# Side-chain changes in a nanobody designed against a bacterial polyketide cyclase

The site on this polyketide cyclase posed a mixed chemical problem, with aliphatic and aromatic side chains lying beside acidic ones. A nanobody had to cover the nonpolar surface without leaving buried polar groups short of partners. All structures, and the effect of each change on binding, were computed rather than measured.

Target sequence: MMQVQHVSRYIHRSPSEVQAFAANPANLPQWAAGLAGSEVTRDGERWLATAPFGRVSIRFCADNPFGVMDHDVELEDGTLFHNPMRVVPNGEGSELTFTLFRQADMSDEQFAADRQAVENDLETLKALLEGPAATSES

Starting nanobody: EVQLVESGGGLVQPGGSLRLSCTASGMIYNINLMGWYRQAPGNQRELAATITSGGTTNYADSVKGRFTISRDKNTVYLQMNSLKPEDTAVYYCHLYRLSYLTVSDDYWGQGTQVTVSS

This is the structural model for those sequences.
Amino acid sequence: MMQVQHVSRYIHRSPSEVQAFAANPANLPQWAAGLAGSEVTRDGERWLATAPFGRVSIRFCADNPFGVMDHDVELEDGTLFHNPMRVVPNGEGSELTFTLFRQADMSDEQFAADRQAVENDLETLKALLEGPAATSES
Amino acid sequence: EVQLVESGGGLVQPGGSLRLSCTASGMIYNINLMGWYRQAPGNQRELAATITSGGTTNYADSVKGRFTISRDKNTVYLQMNSLKPEDTAVYYCHLYRLSYLTVSDDYWGQGTQVTVSS
């Protein structure tokens, strides 16, 4: 059994808009700081992110109407992160949740720092979805 | 707090060899990339060699065949053979960790001087 933390953000957009953007792996470099500056390309059933940090493999769950955006990330040494990510209705907008499973050897301080970094990324995602780029003047 | 401790630099004649090492102090997990960058006076810092957590290596063209990177857990090594005056630079250790896809940190050493005297 692993210790878990759930982090969330309210986003003033419909759940379907949030899911369409956040579940598209090509958009990850825009909000996921770990992939900033990476090239994300499709490779069959998975996506590869390549940058100075090396290469990682990303696999999202199948398309669905339920707001499920769960994905797996695999490092070259076989280390696997399972990242449950969900969006549900909240009033006129959405609540997006990311679940962090604590790695076995991770200290309390490191887990808290990693949680904060994920929270910062969710704030970036919120800003992108709510920002002027989503607004049409015409 | 993590610190990178570098060693193995120094003065060597052309054609000689040096071995650099870099060890992270403290616990680091999910290290995805380790490597060495170098900077000669007046130049930009450039990649010399990197090694991924899976063992995949990458070398600058200027050092291929002469330099060998390897790692053992949180320690990275650079074996430098057939050294040339052009290899004179400060060599910096670099570690990159990635967690949950969305979390990234990088760490730099203070650098170790390598001087190849003509």

Residues were numbered sequentially along each chain, not by an antibody scheme. Each candidate was made from, and compared with, the best design so far, called the baseline.

## L101T

L101T gave a far worse predicted binder. In the binder's CDR3, Leu101 had rested against target Leu28, Leu35, Ile58 and Val73, whereas the variant could not be placed reliably. Threonine, shorter and more polar, probably filled this hydrophobic pocket poorly.

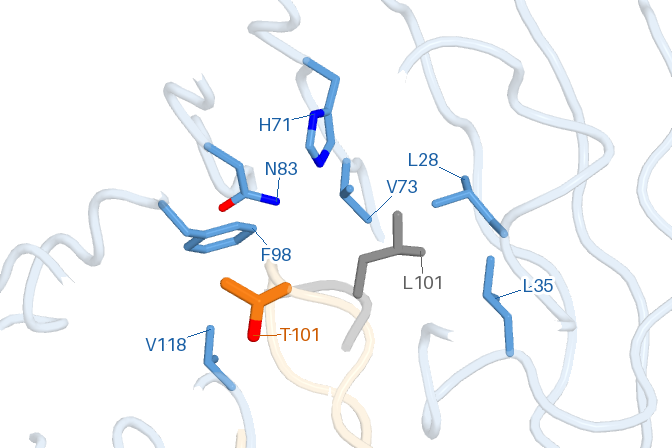
L101T is laid onto the earlier pose, with the old side chain gray, the new one orange and target residues, including Leu28, Leu35 and Val73, blue. These views use one predicted model apiece and draw its polar contacts as dashes; the text goes by what most predictions agree on, which may be fewer bonds.

## L101Y

When L101Y was introduced, predicted binding declined sharply. No dependable model of the complex emerged. A rigid ring tipped with a hydroxyl was presumably too bulky or too polar for the aliphatic pocket that had held leucine.

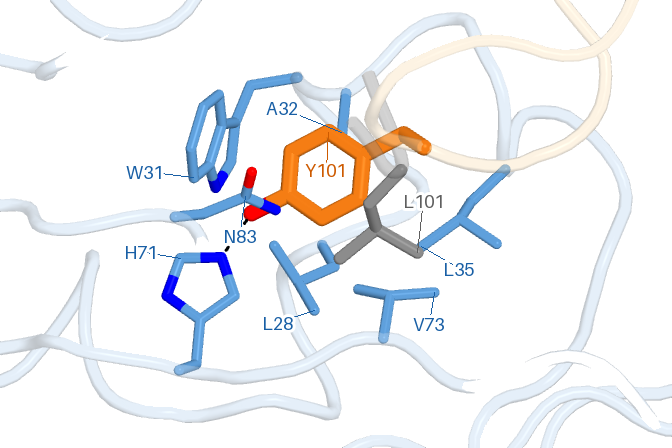
L101Y is shown with target Leu28, Trp31, Leu35 and Val73.

## L33F, Y100R and S104T

L33F, Y100R and S104T yielded a binder expected to be far looser, and its placement was uncertain. Binder Tyr100 had lain against a patch including target Phe81, Phe98, Leu100 and Phe101, while binder Leu33 had met target Phe53 and binder Ser104 had made little contact. Charged arginine in that nonpolar patch was a plausible cause, though not an isolated one.

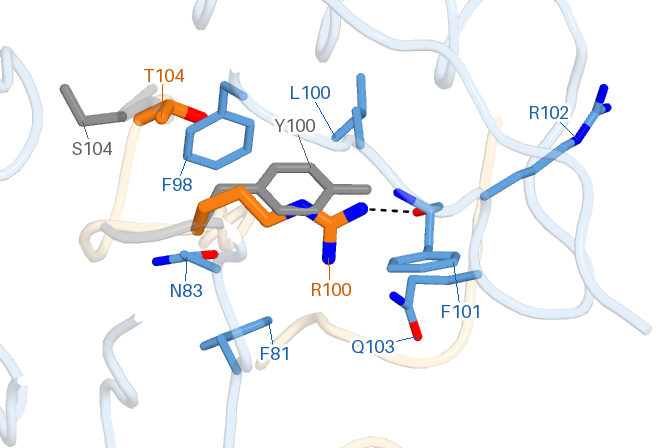
Y100R and S104T are shown with target Phe81, Phe98, Leu100 and Phe101.

## L98F, S99V and T102S

The variant with L98F, S99V and T102S was predicted to bind better and became the baseline. Binder Phe98 kept leucine's contacts with target Gly34 and Phe53 and also reached Leu35, Val56 and Leu75. Binder Val99 stayed against target Phe81 but lacked serine's hydrogen bond to Asp114.

Binder Thr102 had touched target Trp31, Ala32 and Asp121 and shared a backbone hydrogen bond with Gly34. Serine instead lay against target Ala117 and Val118 and hydrogen-bonded to Asp121. Broader nonpolar packing and this new bond may both have helped, but their contributions could not be separated.

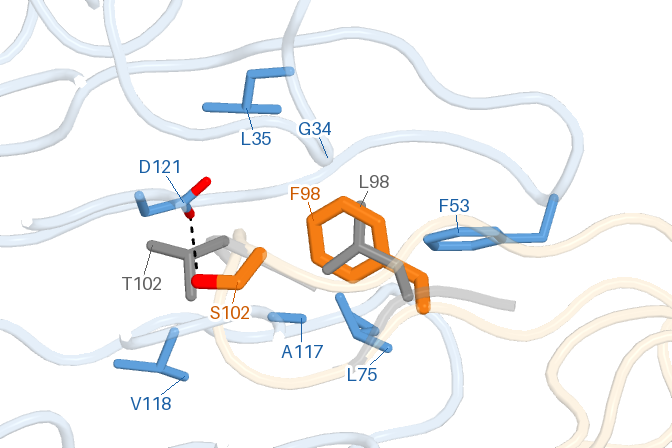
T102S and L98F are shown with target Leu35, Phe53, Ala117 and Asp121.

## S53H, L101N and V103Y

S53H, L101N and V103Y made a much worse binder in the prediction, with no settled orientation. Binder Ser53 had hydrogen-bonded to target Asp77, and binder Val103 had touched target Asp114. Putting a polar amide in the pocket of binder Leu101 fitted the earlier losses there, although the other changes could have contributed.

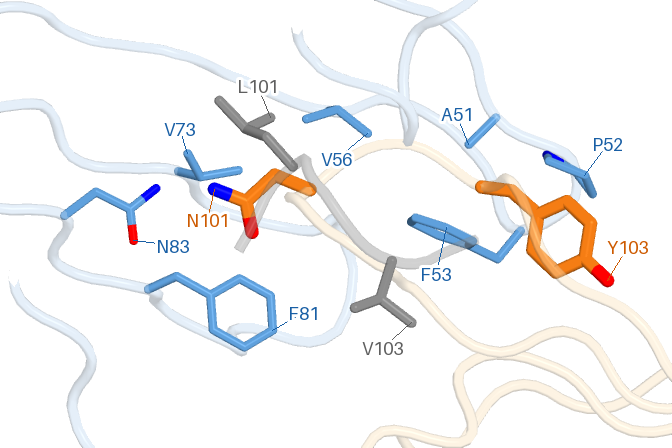
L101N and V103Y are laid onto the earlier pose, with target Phe53, Val73 and Phe81.

## Y96K

With Y96K, computed binding improved, and the change was carried forward. Binder Tyr96 had leaned on target Pro52 and Phe53, but lysine found no lasting partner. Elsewhere, binder Tyr29 and Asn30 gained contacts with target Gln103, and Tyr29 bonded to the backbone of target Ala104, while binder Ser53 lost its bond to target Asp77. The benefit may have come from this resettling of CDR1, or from added positive charge facing an acidic site.

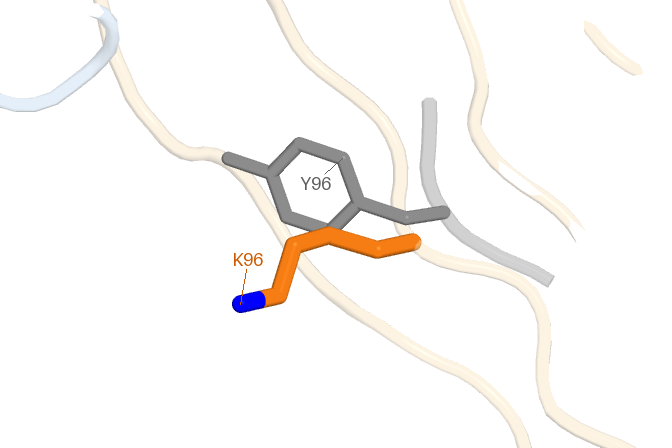
Y96K is shown with the old binder laid onto the new pose and no target residue near enough to draw.

## L101Y in the Lys96 background

L101Y, applied to this baseline, yielded a far looser predicted binder that could not be positioned with confidence. The leucine had contacted target Leu28, Leu35, Val73 and Phe81. Tyrosine's poor showing in both backgrounds suggested a limit set by the pocket itself.

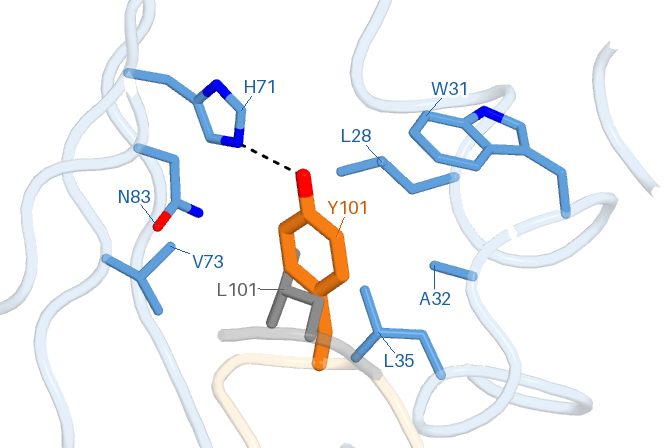
L101Y is shown with target Leu28, Leu35, His71 and Val73.

## F98G, V99S and S102H

The variant with F98G, V99S and S102H was modelled to bind far worse. The binder shifted, and its Gly98 and Ser99 only grazed target Phe53, against which the phenylalanine had packed. Binder His102 hydrogen-bonded to target Asp114, whereas serine had engaged Asp121. Losing the ring and enlarging residue 102 may together have unseated the loop.

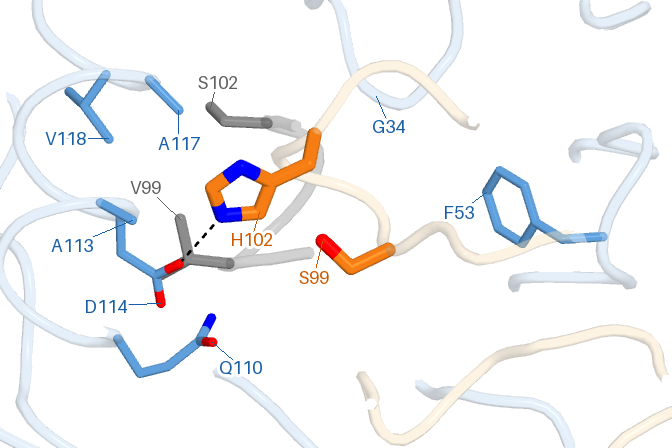
S102H and V99S are shown with target Phe53, Ala113 and Asp114.

## S102E

S102E produced a far worse predicted binder. Glutamate bonded to the backbone of target Ala33, but it replaced serine's hydrogen bond to target Asp121 with a close approach of negative charges. That repulsion probably outweighed the new bond.

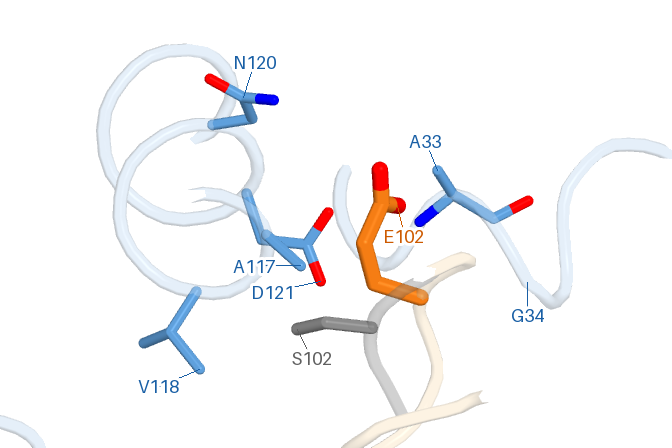
S102E is shown with target Ala33, Ala117 and Asp121.

## T52G and G54A

When T52G and G54A were introduced, predicted binding improved, and this candidate became the baseline. In CDR2, binder Ala54 packed against target Leu75 and Asp77, where glycine had hardly reached Asp77. Binder Gly52 largely gave up threonine's contact with target Phe53. The added methyl group may have improved the fit, as may the room freed at position 52.

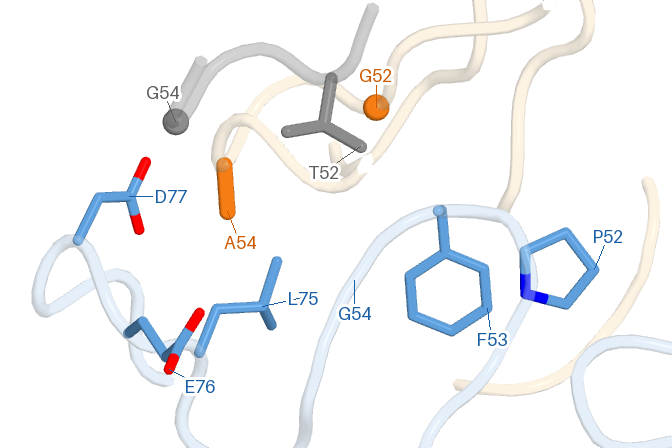
G54A and T52G are shown with target Phe53, Leu75 and Asp77.

## G52T, R97S and S102A

G52T, R97S and S102A yielded a much looser computed binder, with no credible placement. Binder Arg97 had formed a salt bridge with target Asp114 and a hydrogen bond to the Gln110 backbone, while binder Ser102 had bonded to target Asp121. Because earlier baselines had accommodated Thr52, losing these polar links seemed the likelier cause.

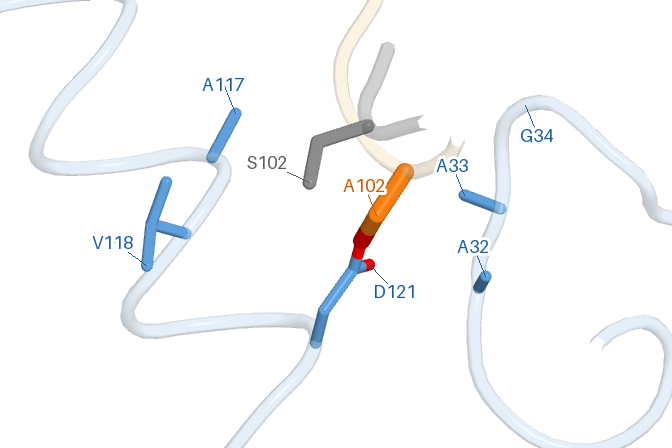
S102A is shown with target Ala117, Val118 and Asp121.

## T56N

The T56N variant was predicted to bind about equally well and was not retained. Asparagine kept threonine's contact with target Gly54 and added hydrogen bonds to the backbone of target Pro52 and Gly54. These may merely have replaced bonds to water.

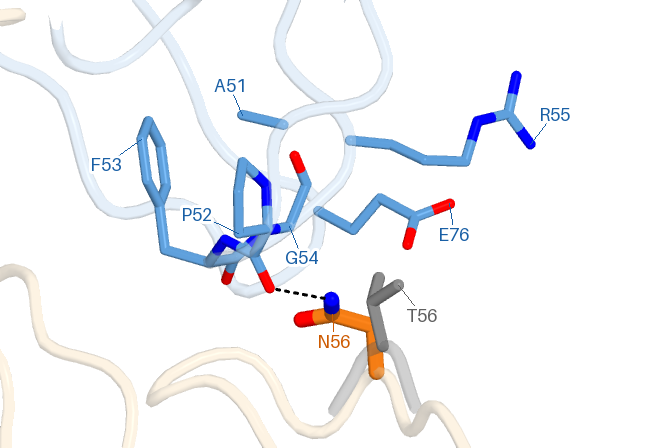
T56N is shown with target Pro52, Phe53 and Gly54.

## M27F and S104A

M27F with S104A gave a worse predicted binder. Binder Phe27 preserved a backbone hydrogen bond to target Gln110 and added contact with target Asp105. Binder Ala104 could not make serine's bond to target Asp114, and binder Arg97 and Tyr100 also lost some contact. Any of these losses might have mattered.

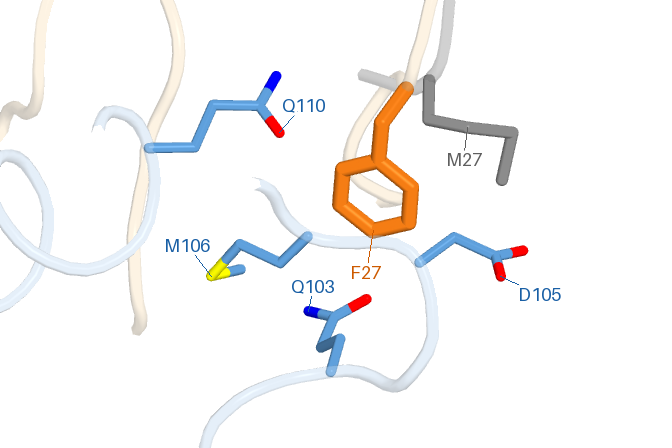
M27F is shown with target Asp105, Met106 and Gln110.

## R97N, F98G and S102A

With R97N, F98G and S102A, modelled binding fell steeply, and the binder's position was left unresolved. The changes removed the charge paired with target Asp114, the ring against target Phe53 and the hydroxyl bonded to target Asp121. Their separate costs were unknown.

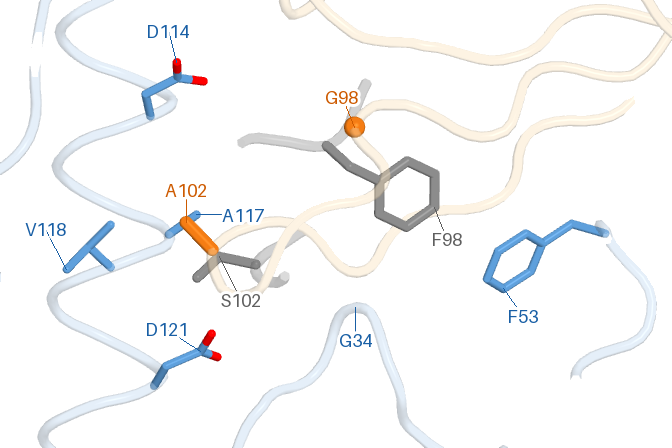
S102A and F98G are shown with target Gly34, Phe53 and Asp121.

## F98Y, V99E and L101I

F98Y, V99E and L101I yielded a far looser predicted binder without a trustworthy pose. Binder Val99 had touched target Asp114, so glutamate there risked repulsion. Isoleucine's different branching may also have misfitted the leucine pocket, and tyrosine added a hydroxyl to the ring beside target Phe53.

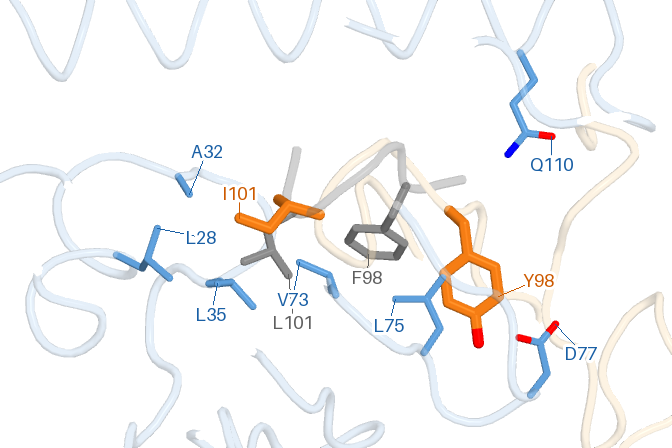
L101I and F98Y are shown with target Leu28, Leu35, Val73 and Leu75.

## A54T and S102G

The variant with A54T and S102G was expected to bind far worse. Binder Thr54 lost alanine's packing against target Leu75, and binder Gly102 lost the bond to target Asp121. Binder Tyr100 also lost its hydrogen bonds to the backbone of target Thr99 and Phe101, perhaps because glycine loosened CDR3.

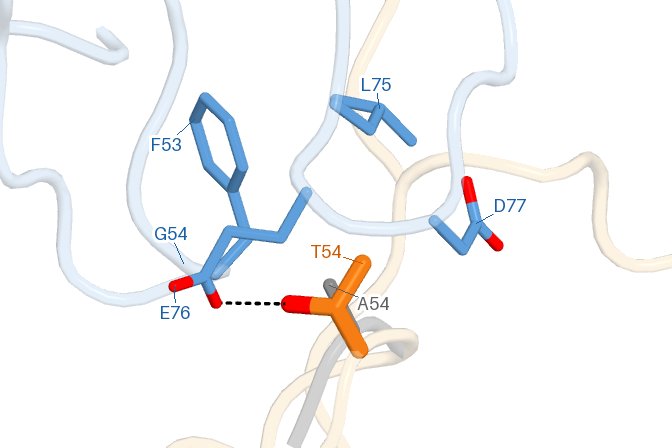
A54T is shown with target Leu75, Glu76 and Asp77.

## M27F

M27F alone brought essentially no change in predicted binding, and the baseline stood. Binder Phe27 only brushed target Gln110, to which the methionine's backbone had bonded, so that bond seemed dispensable.

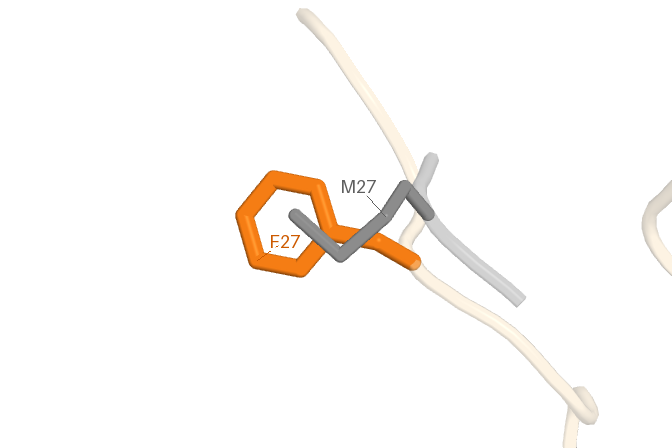
M27F is shown with no target residue near enough to draw.

## Y29S and S104A

When Y29S and S104A were introduced, computed binding held steady, and neither was kept. Binder Ser29 lost tyrosine's packing and hydrogen bonds along the target loop from Gln103 to Met106, and binder Ala104 lost the bond to target Asp114. Binder Met27 gained contact with target Gln103, Met106 and Gln110, possibly compensating. The earlier decline with M27F and S104A thus could not be pinned on either change alone.

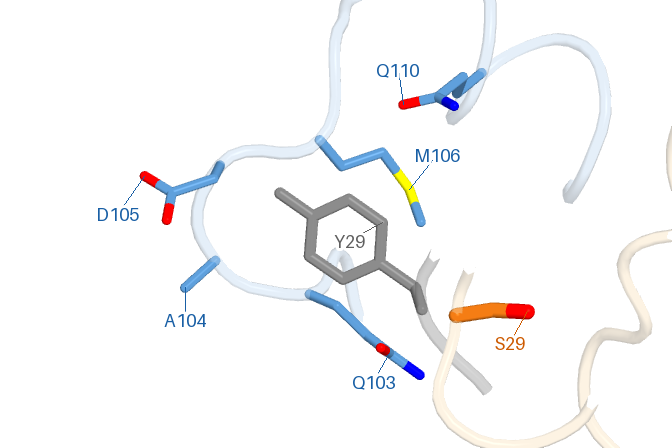
Y29S is shown with target Gln103, Ala104, Asp105 and Met106.

## The resulting design

The best design carried T52G, G54A, Y96K, L98F, S99V and T102S. It was predicted to bind far better than the starting nanobody, and its interface was modelled with confidence.

Final sequence: EVQLVESGGGLVQPGGSLRLSCTASGMIYNINLMGWYRQAPGNQRELAATIGSAGTTNYADSVKGRFTISRDKNTVYLQMNSLKPEDTAVYYCHLKRFVYLSVSDDYWGQGTQVTVSS

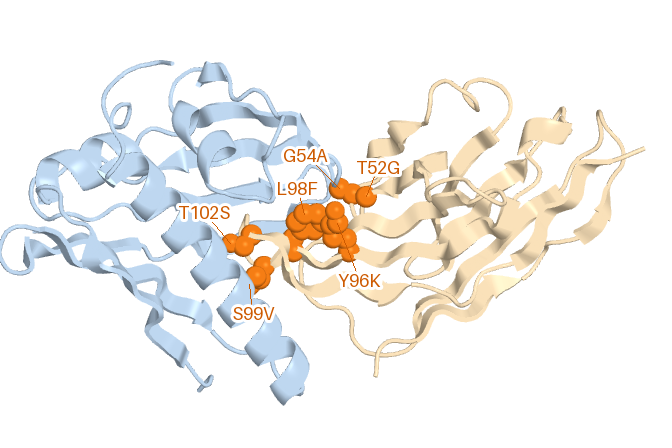
The whole final complex is shown with the target pale blue, the binder pale orange and side chains that differ from the start as orange spheres.

## What the target asked of a binder

The predictions favored an interface carried by CDR3, with nonpolar side chains at its center. The clearest preference was for binder Leu101 against target Leu28, Leu35 and Val73. They also favored binder Phe98 beside target Phe53, and binder Tyr100 against target Phe98 and Leu100, although that evidence came from combined changes.

For the acidic helix, they favored a positive charge at binder position 97, paired with target Asp114, and a small hydrogen-bond donor at binder position 102, facing target Asp121. Binder Lys96 and the small CDR2 pair Gly52 and Ala54 were also preferred, whereas binder positions 27, 29 and 56 appeared more tolerant.

The changes to avoid, by these predictions, were polar or bulky replacements for binder Leu101, an acidic side chain beside the target's aspartates, and combinations that stripped the binder of Arg97, Phe98, Tyr100 or Ser102.